# Nanobody substitutions against a bacterial GxxExxY protein

The target is a bacterial GxxExxY protein.

Target sequence: MEEKILYKDESYELVGCAYRVFNSLGYGDHERIYGNAYVIELEEKGFKFKRELCCRRFHKGKQVGKYFLDFLVKKEHHIVVELKVGREIHLRFKKQVLQYLQATGIRLGIIFLFSPSGVVFERIIL

Starting nanobody, numbered sequentially along the chain: QVQLVESGGGLVQAGGSLRLSCAASGSISNIFARGWYRQAPGKQRELVAAIIGKGLLIYADSVKGRFTISRDNAKNTVYLQMNSLKPGDTAVYYCNLEKKEGSRWVDYWGQGTQVTVSS

In silico complex, binder last:
């Protein structure tokens, strides 16, 4: 029987981390501050992670741009996590996460939006 | 079950170049990532560059276009081309291979190769 929520326990833990960050800091901080607090949460919950990974884009062997992947986290599975501050989760964020999943073979990404009304999240599944 | 052998390190003047190689042998299926890390004395091991999954290239911001990771799948080898080297790049460089074995993710490491950049 297939699970309804991919990587359910890890997904719930990562969502919990975002709620605790927001409950502590509220709305109004710079995105980097939420990221710094999220690191503390990931460490406490025993996730290994890489942060702000520079993903370079090339044309004809020359670098033409770069993106930063916010978090590549791991406990039992690799999961992409992106943190955003604002009013809504824009389609471009979802497309970017899907591109990361396609490029890596990772099956799950989660976008956390820290908004004036609370934490909103969306799971992207490959 | 996987053996990684680094080569290509050495002493070089600032502004110079080196090319590191990491050959993999053994049981090399289900690879998630291959990459290079470095460790200077008294510091934590840090990621330098990696190829993740089907070809996502990532780099530490500190190497900022000076380093290029590539691979030759026929030889099971990854390379790190290091240009415009600085004394701050001095470290032992380790290649890494992360793969899935059963239900677990396993990291394999080479023994390391010294890179020393003199001013």

All structures and effects described here are model predictions, and none has been checked by experiment.

## Step 1: Trp105Tyr

We begin in the binder's CDR3 with Trp105Tyr. The tryptophan lies against target Lys74 and His78 and hydrogen bonds to the backbone of target Glu76. The variant shows poorer predicted binding, so the starting nanobody remains the parent sequence.

The model cannot place this variant reliably. Tyrosine probably struggles to reproduce both the broad face of the indole and the position of its hydrogen bond donor.

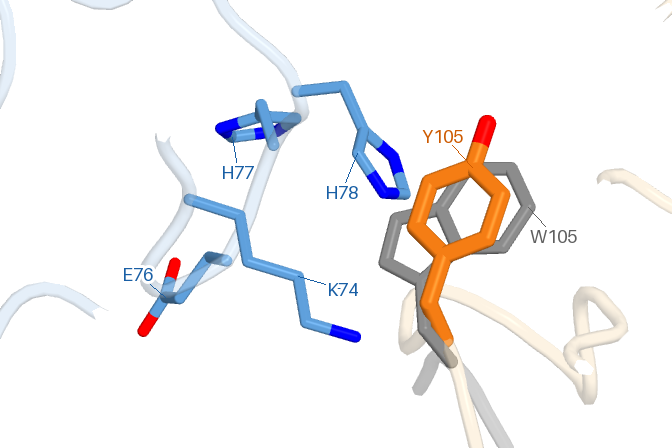
Trp105Tyr, with the old side chain in gray, the new one in orange, and target Lys74, Glu76, His77 and His78 in blue. These views use one predicted model apiece and draw its polar contacts as dashes; a bond that most other predictions lack is treated as absent in the text.

## Step 2: Gly55Trp

Gly55Trp puts a large ring into CDR2, where glycine only grazes target Ala103. With this substitution, predicted affinity roughly holds, and the parent sequence keeps glycine.

The tryptophan rests on target Gln102 and Ala103 and makes a main-chain hydrogen bond with the latter. These contacts bring no clear benefit, perhaps because losing glycine's backbone freedom offsets them.

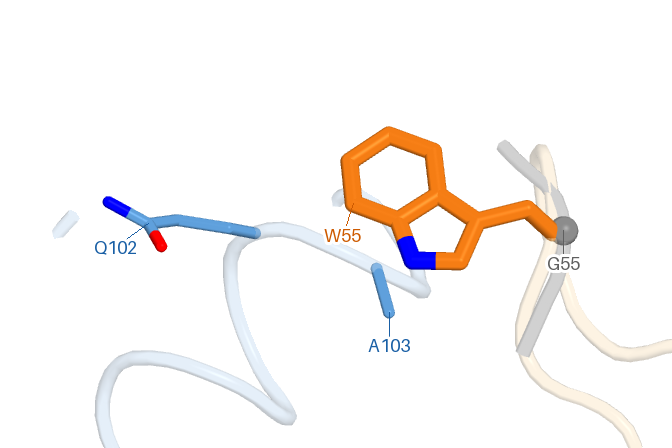
Gly55Trp beside target Gln102 and Ala103.

## Step 3: Leu57Ile

Leu57Ile alters a CDR2 residue that leans on target Phe58 and shares a backbone hydrogen bond with target Arg56. The variant's computed affinity for the target falls sharply, and it is set aside.

No dependable complex emerges to inspect. Since the two side chains are isomers, shape is the likely issue: branching at the beta carbon may crowd this stretch of backbone.

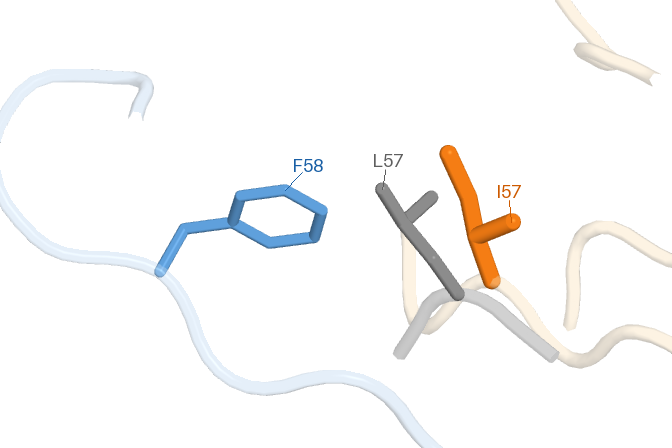
Leu57Ile next to target Phe58.

## Step 4: Ile58Val

Ile58Val trims a methyl group from a CDR2 side chain that sits against target Leu53 and Cys55. The thing to know about this substitution is that it strengthens the predicted interaction, so Val58 enters the parent sequence.

Valine keeps the contact with Leu53 and gives up the one with Cys55. It has isoleucine's preference for an extended backbone, and its smaller size may let CDR2 settle more comfortably along the target strand.

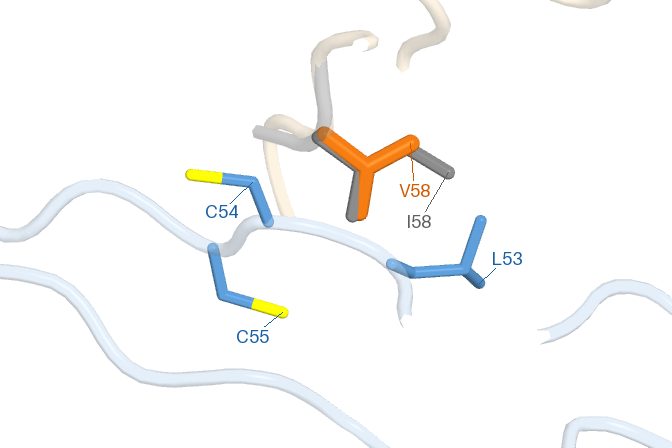
Ile58Val against target Leu53, Cys54 and Cys55.

## Step 5: Phe32Leu

Phe32Leu removes a CDR1 aromatic ring that meets target His78 and Ile106. The variant shows much poorer binding in the model, and Phe32 stays.

The binder's position becomes uncertain. Leucine is still hydrophobic, which suggests that this patch needs the reach and flat face of the phenyl ring as well.

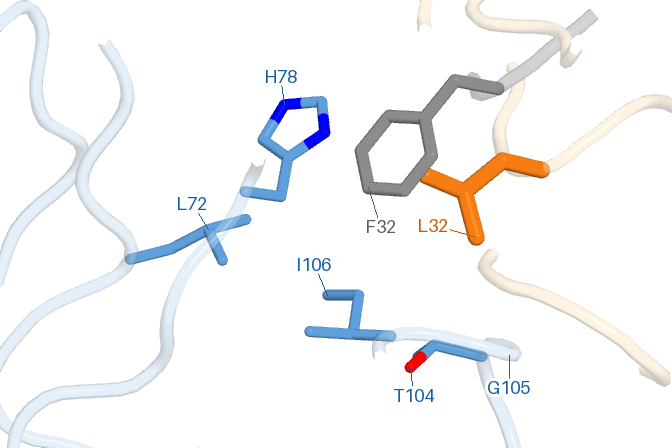
Phe32Leu among target Leu72, His78, Thr104, Gly105 and Ile106.

## Step 6: Phe32Tyr/Gly55Ser

Phe32Tyr/Gly55Ser adds a hydroxyl to the ring that contacts target His78 and Ile106, and a small polar side chain where glycine brushes target Ala103. As a result of the pair, predicted affinity decreases steeply, and neither is kept.

There is no trustworthy arrangement from which to read contacts. Burying the tyrosine hydroxyl could be costly, and the tolerance of tryptophan at binder position 55 points suspicion toward position 32. Still, serine is not tested alone and may contribute.

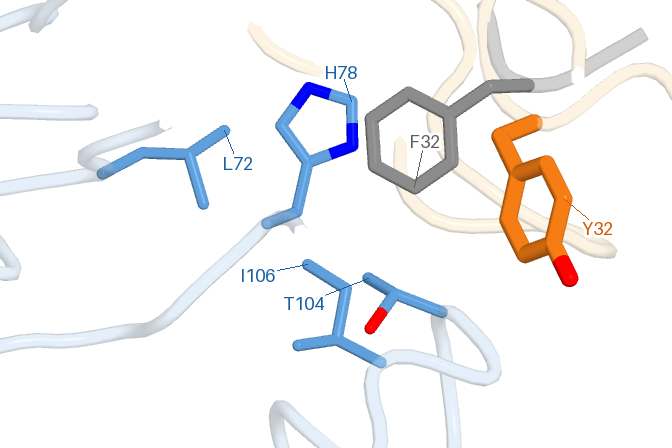
Phe32Tyr with target Leu72, His78, Thr104 and Ile106.

## Step 7: Ile28Leu/Ile52Leu

Ile28Leu/Ile52Leu moves the branch point of two binder side chains. Ile28 in CDR1 has no persistent contact with the target, while Ile52 in CDR2 rests on target Thr104. The variant's modelled affinity increases, and both leucines join the parent sequence.

Leu28 likewise finds no lasting partner, and Leu52 only skims target Leu53, Leu72, Ala103 and Thr104. The contacts do not explain the gain, and neither substitution can be credited separately.

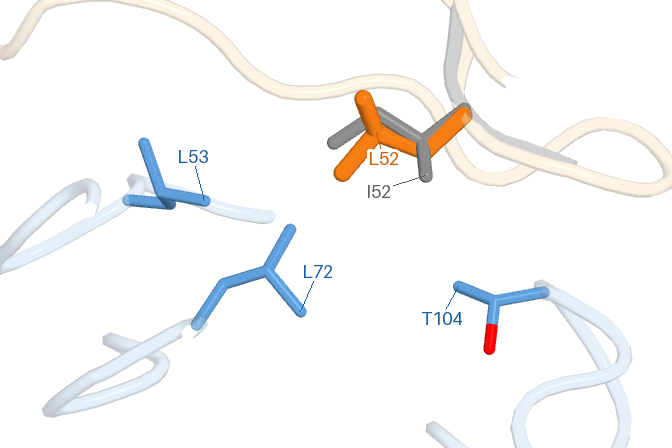
Ile52Leu near target Leu53, Leu72 and Thr104.

## Step 8: Leu57Pro

Leu57Pro replaces a CDR2 leucine that, in the current parent sequence, makes only glancing contact with target Cys54 and Cys55. The point here is that proline strengthens the predicted interaction, and it is carried forward.

Proline touches the same residues just as lightly, but binder Leu52 now settles against target Leu72. The benefit is plausibly conformational: proline's ring may hold the backbone in a useful shape that leucine merely allows and isoleucine disfavors.

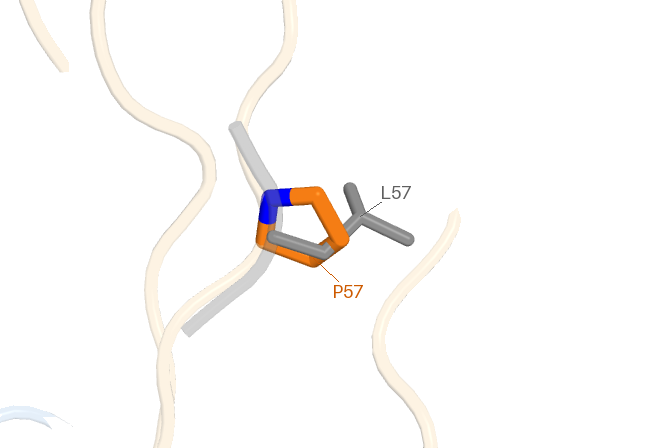
Leu57Pro, with no target residue near enough to be drawn.

## Step 9: Val58Ile

Val58Ile restores the original residue where the binder's valine contacts target Leu53. The variant shows far poorer predicted binding, so valine is retained.

The model no longer finds a convincing way to seat the binder. Together with step 4, this suggests that there is little room for an extra methyl group along the target strand.

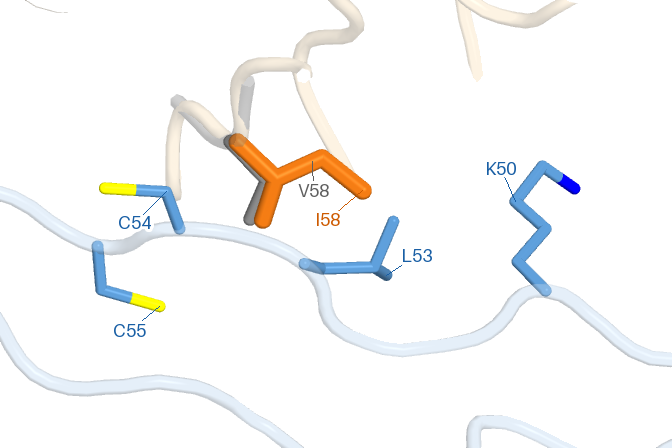
Val58Ile, overlaid on the earlier design's pose, with target Lys50, Leu53, Cys54 and Cys55.

## Step 10: Leu52Ile

Leu52Ile is another reversion, at the CDR2 residue now resting on target Leu72. After this substitution, computed affinity holds about level, and the parent sequence keeps Leu52.

Isoleucine reaches both Leu72 and Thr104 on the target, so either isomer seems to suit this site. That does not prove Leu28 caused the gain in step 7, because the binder has since acquired Pro57.

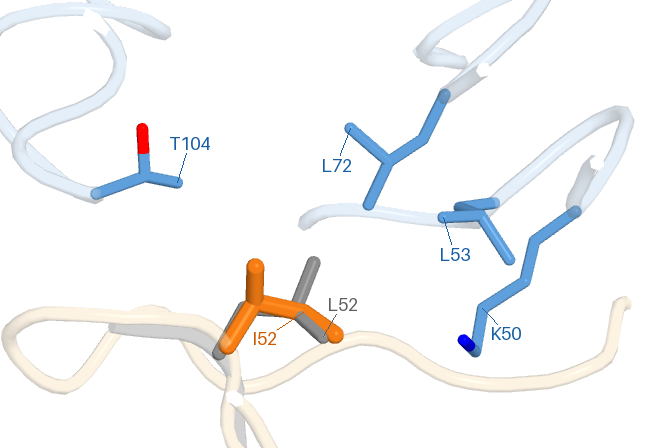
Leu52Ile with target Lys50, Leu53, Leu72 and Thr104.

## Step 11: Asp107Ser

Asp107Ser removes a negative charge from CDR3. The aspartate forms a salt bridge with target Lys74 in the starting complex, though by now it scarcely contacts it. The variant's predicted affinity drops heavily, and Asp107 stays.

The resulting complex is too uncertain to interpret, and so faint a contact hardly accounts for the loss. The carboxylate may attract Lys74 from a distance or help organize CDR3.

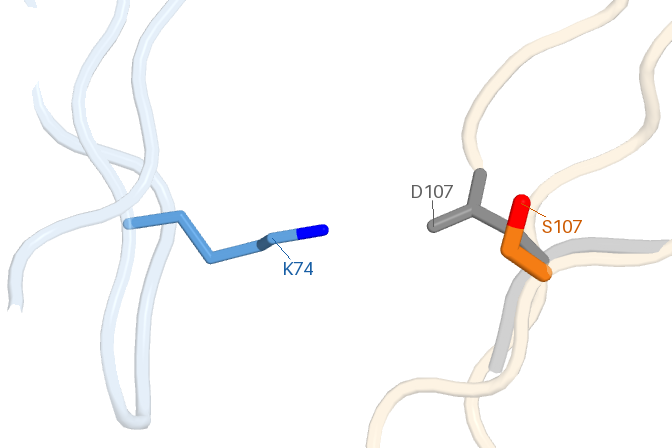
Asp107Ser, overlaid on the earlier design's pose, near target Lys74.

## Step 12: Phe32Met/Leu56Ile

Phe32Met/Leu56Ile changes two hydrophobic binder residues. Phe32 contacts target Leu72, His78 and Ile106, while Leu56 in CDR2 nestles against target Cys55, Ala103 and Thr104. What matters about this pair is that it greatly weakens the modelled interaction, and both substitutions are dropped.

Neither new side chain can be located with confidence. Flexible methionine may be a poor stand-in for a rigid ring, and beta branching may fit badly at position 56, but the two effects cannot be separated.

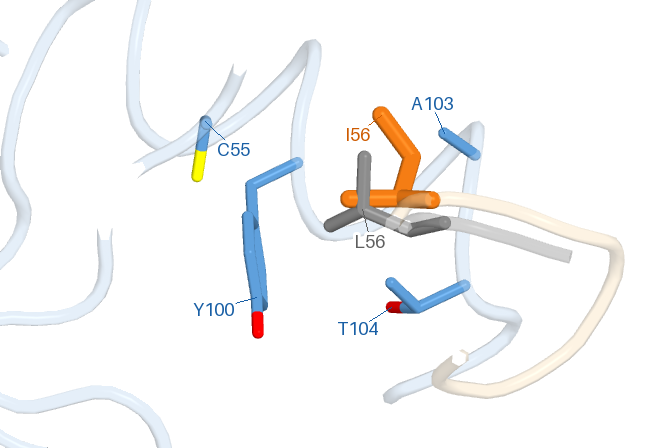
Leu56Ile beside target Cys55, Tyr100, Ala103 and Thr104.

## Step 13: Gly53Lys/Lys54Met

Gly53Lys/Lys54Met shifts a positive charge by one place in CDR2. Binder Gly53 lightly touches target Thr104, and binder Lys54 lies on target Gly105. The variant shows much weaker predicted binding and is not carried forward.

Both new side chains contact target Thr104, the methionine also meets Ala103, and binder Asp107 regains its salt bridge with target Lys74. Elsewhere, however, the binder loses Leu56 packing against target Thr104, Trp105 packing against target Lys74, and the Asp61 salt bridge to target Lys66. Such scattered losses suggest that the pair displaces the whole binder, perhaps by adding bulk at the end of the target helix.

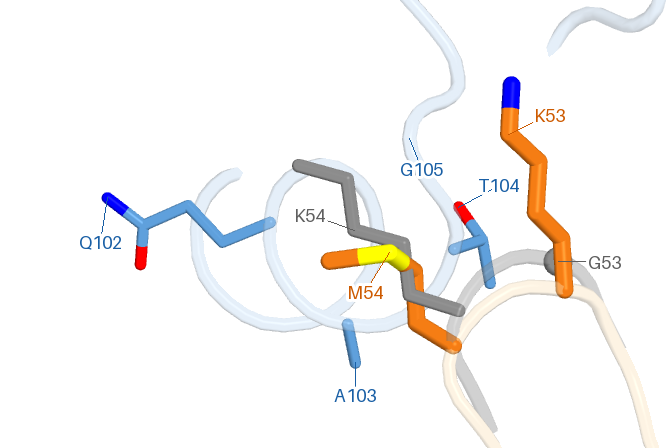
Gly53Lys/Lys54Met facing target Gln102, Ala103, Thr104 and Gly105.

## Step 14: Val58Ile/Trp105Tyr

Val58Ile/Trp105Tyr combines changes in CDR2 and CDR3. Val58 contacts target Leu53, while Trp105 covers target Lys74 and His78 and hydrogen bonds to the Glu76 backbone. As a result of these substitutions, expected affinity decreases sharply, and the parent sequence stands.

Isoleucine still meets Leu53 and tyrosine still meets Lys74 and His78, but the hydrogen bond is gone, and binder Leu52 loses its packing against target Leu72. Each substitution is unfavorable alone in an earlier step, so both probably contribute.

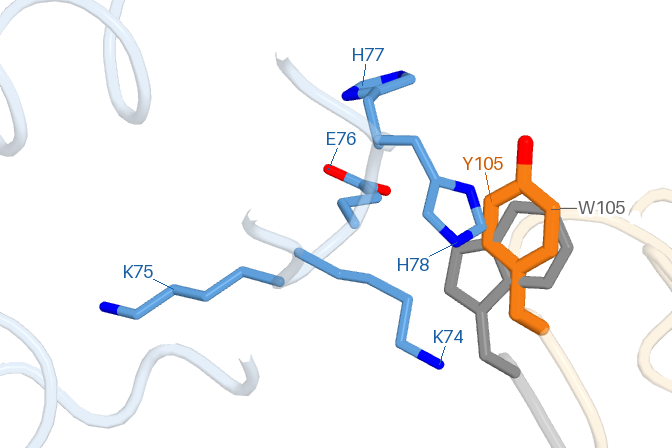
Trp105Tyr alongside target Lys74, Lys75, Glu76, His77 and His78.

## Step 15: Leu56Phe

Leu56Phe enlarges the CDR2 side chain that contacts target Cys55, Ala103 and Thr104. The variant's predicted affinity is essentially maintained, and leucine remains.

Phenylalanine keeps those partners and also reaches target Tyr100. The site apparently has room for a ring, although the added contact yields no clear advantage.

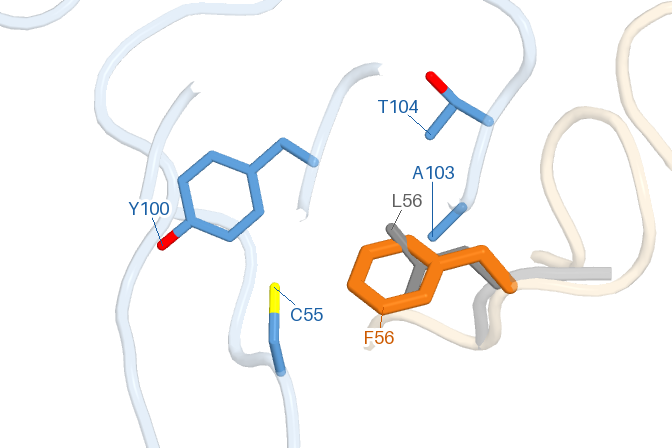
Leu56Phe with target Cys55, Tyr100, Ala103 and Thr104.

## The final design and what the target favors

The best design is the parent sequence established in step 8, Ile28Leu/Ile52Leu/Leu57Pro/Ile58Val. Its interface is modelled with confidence, and its predicted binding is far better than that of the starting nanobody.

Final sequence: QVQLVESGGGLVQAGGSLRLSCAASGSLSNIFARGWYRQAPGKQRELVAAILGKGLPVYADSVKGRFTISRDNAKNTVYLQMNSLKPGDTAVYYCNLEKKEGSRWVDYWGQGTQVTVSS

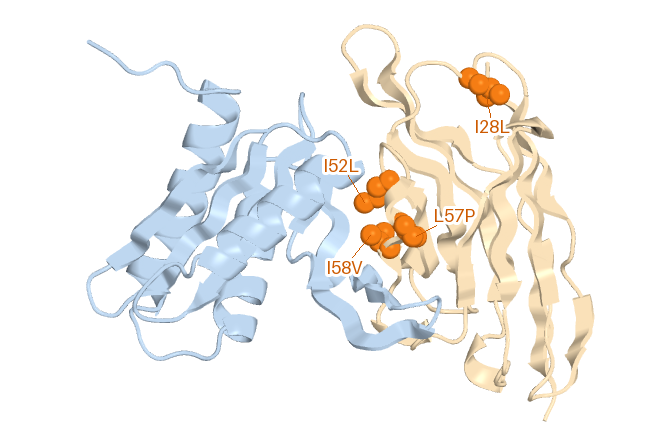
The final complex, with the target in pale blue, the binder in pale orange and the side chains that differ from the start as orange spheres.

The predictions favor closely fitted hydrophobic side chains on the binder. That means phenylalanine at 32 against target Leu72, His78 and Ile106, and valine at 58 against target Leu53. There is more latitude at 52, where leucine or isoleucine meets target Leu72, and at 56, where leucine or phenylalanine spans target Cys55, Ala103 and Thr104. Proline is preferred at 57, probably for its backbone shape.

Polar contacts complete the modelled interface. Binder Tyr59 pairs its backbone with target Cys54, and framework Asp61 forms a salt bridge with target Lys66. In CDR3, Glu98 and Trp105 engage target Lys74 and His78, while Lys100 and Trp105 hydrogen bond to the target's Glu76 backbone. Of these binder residues only Trp105 is varied, and it is favored over tyrosine.

The predictions argue against isoleucine at binder positions 57 and 58, replacing Phe32, exchanging Asp107 for serine, and the Gly53Lys/Lys54Met pair. Extra contact from larger rings at 55 or 56 brings no clear gain. Overall, they favor keeping the aromatic anchors and making small adjustments to the shape of CDR2.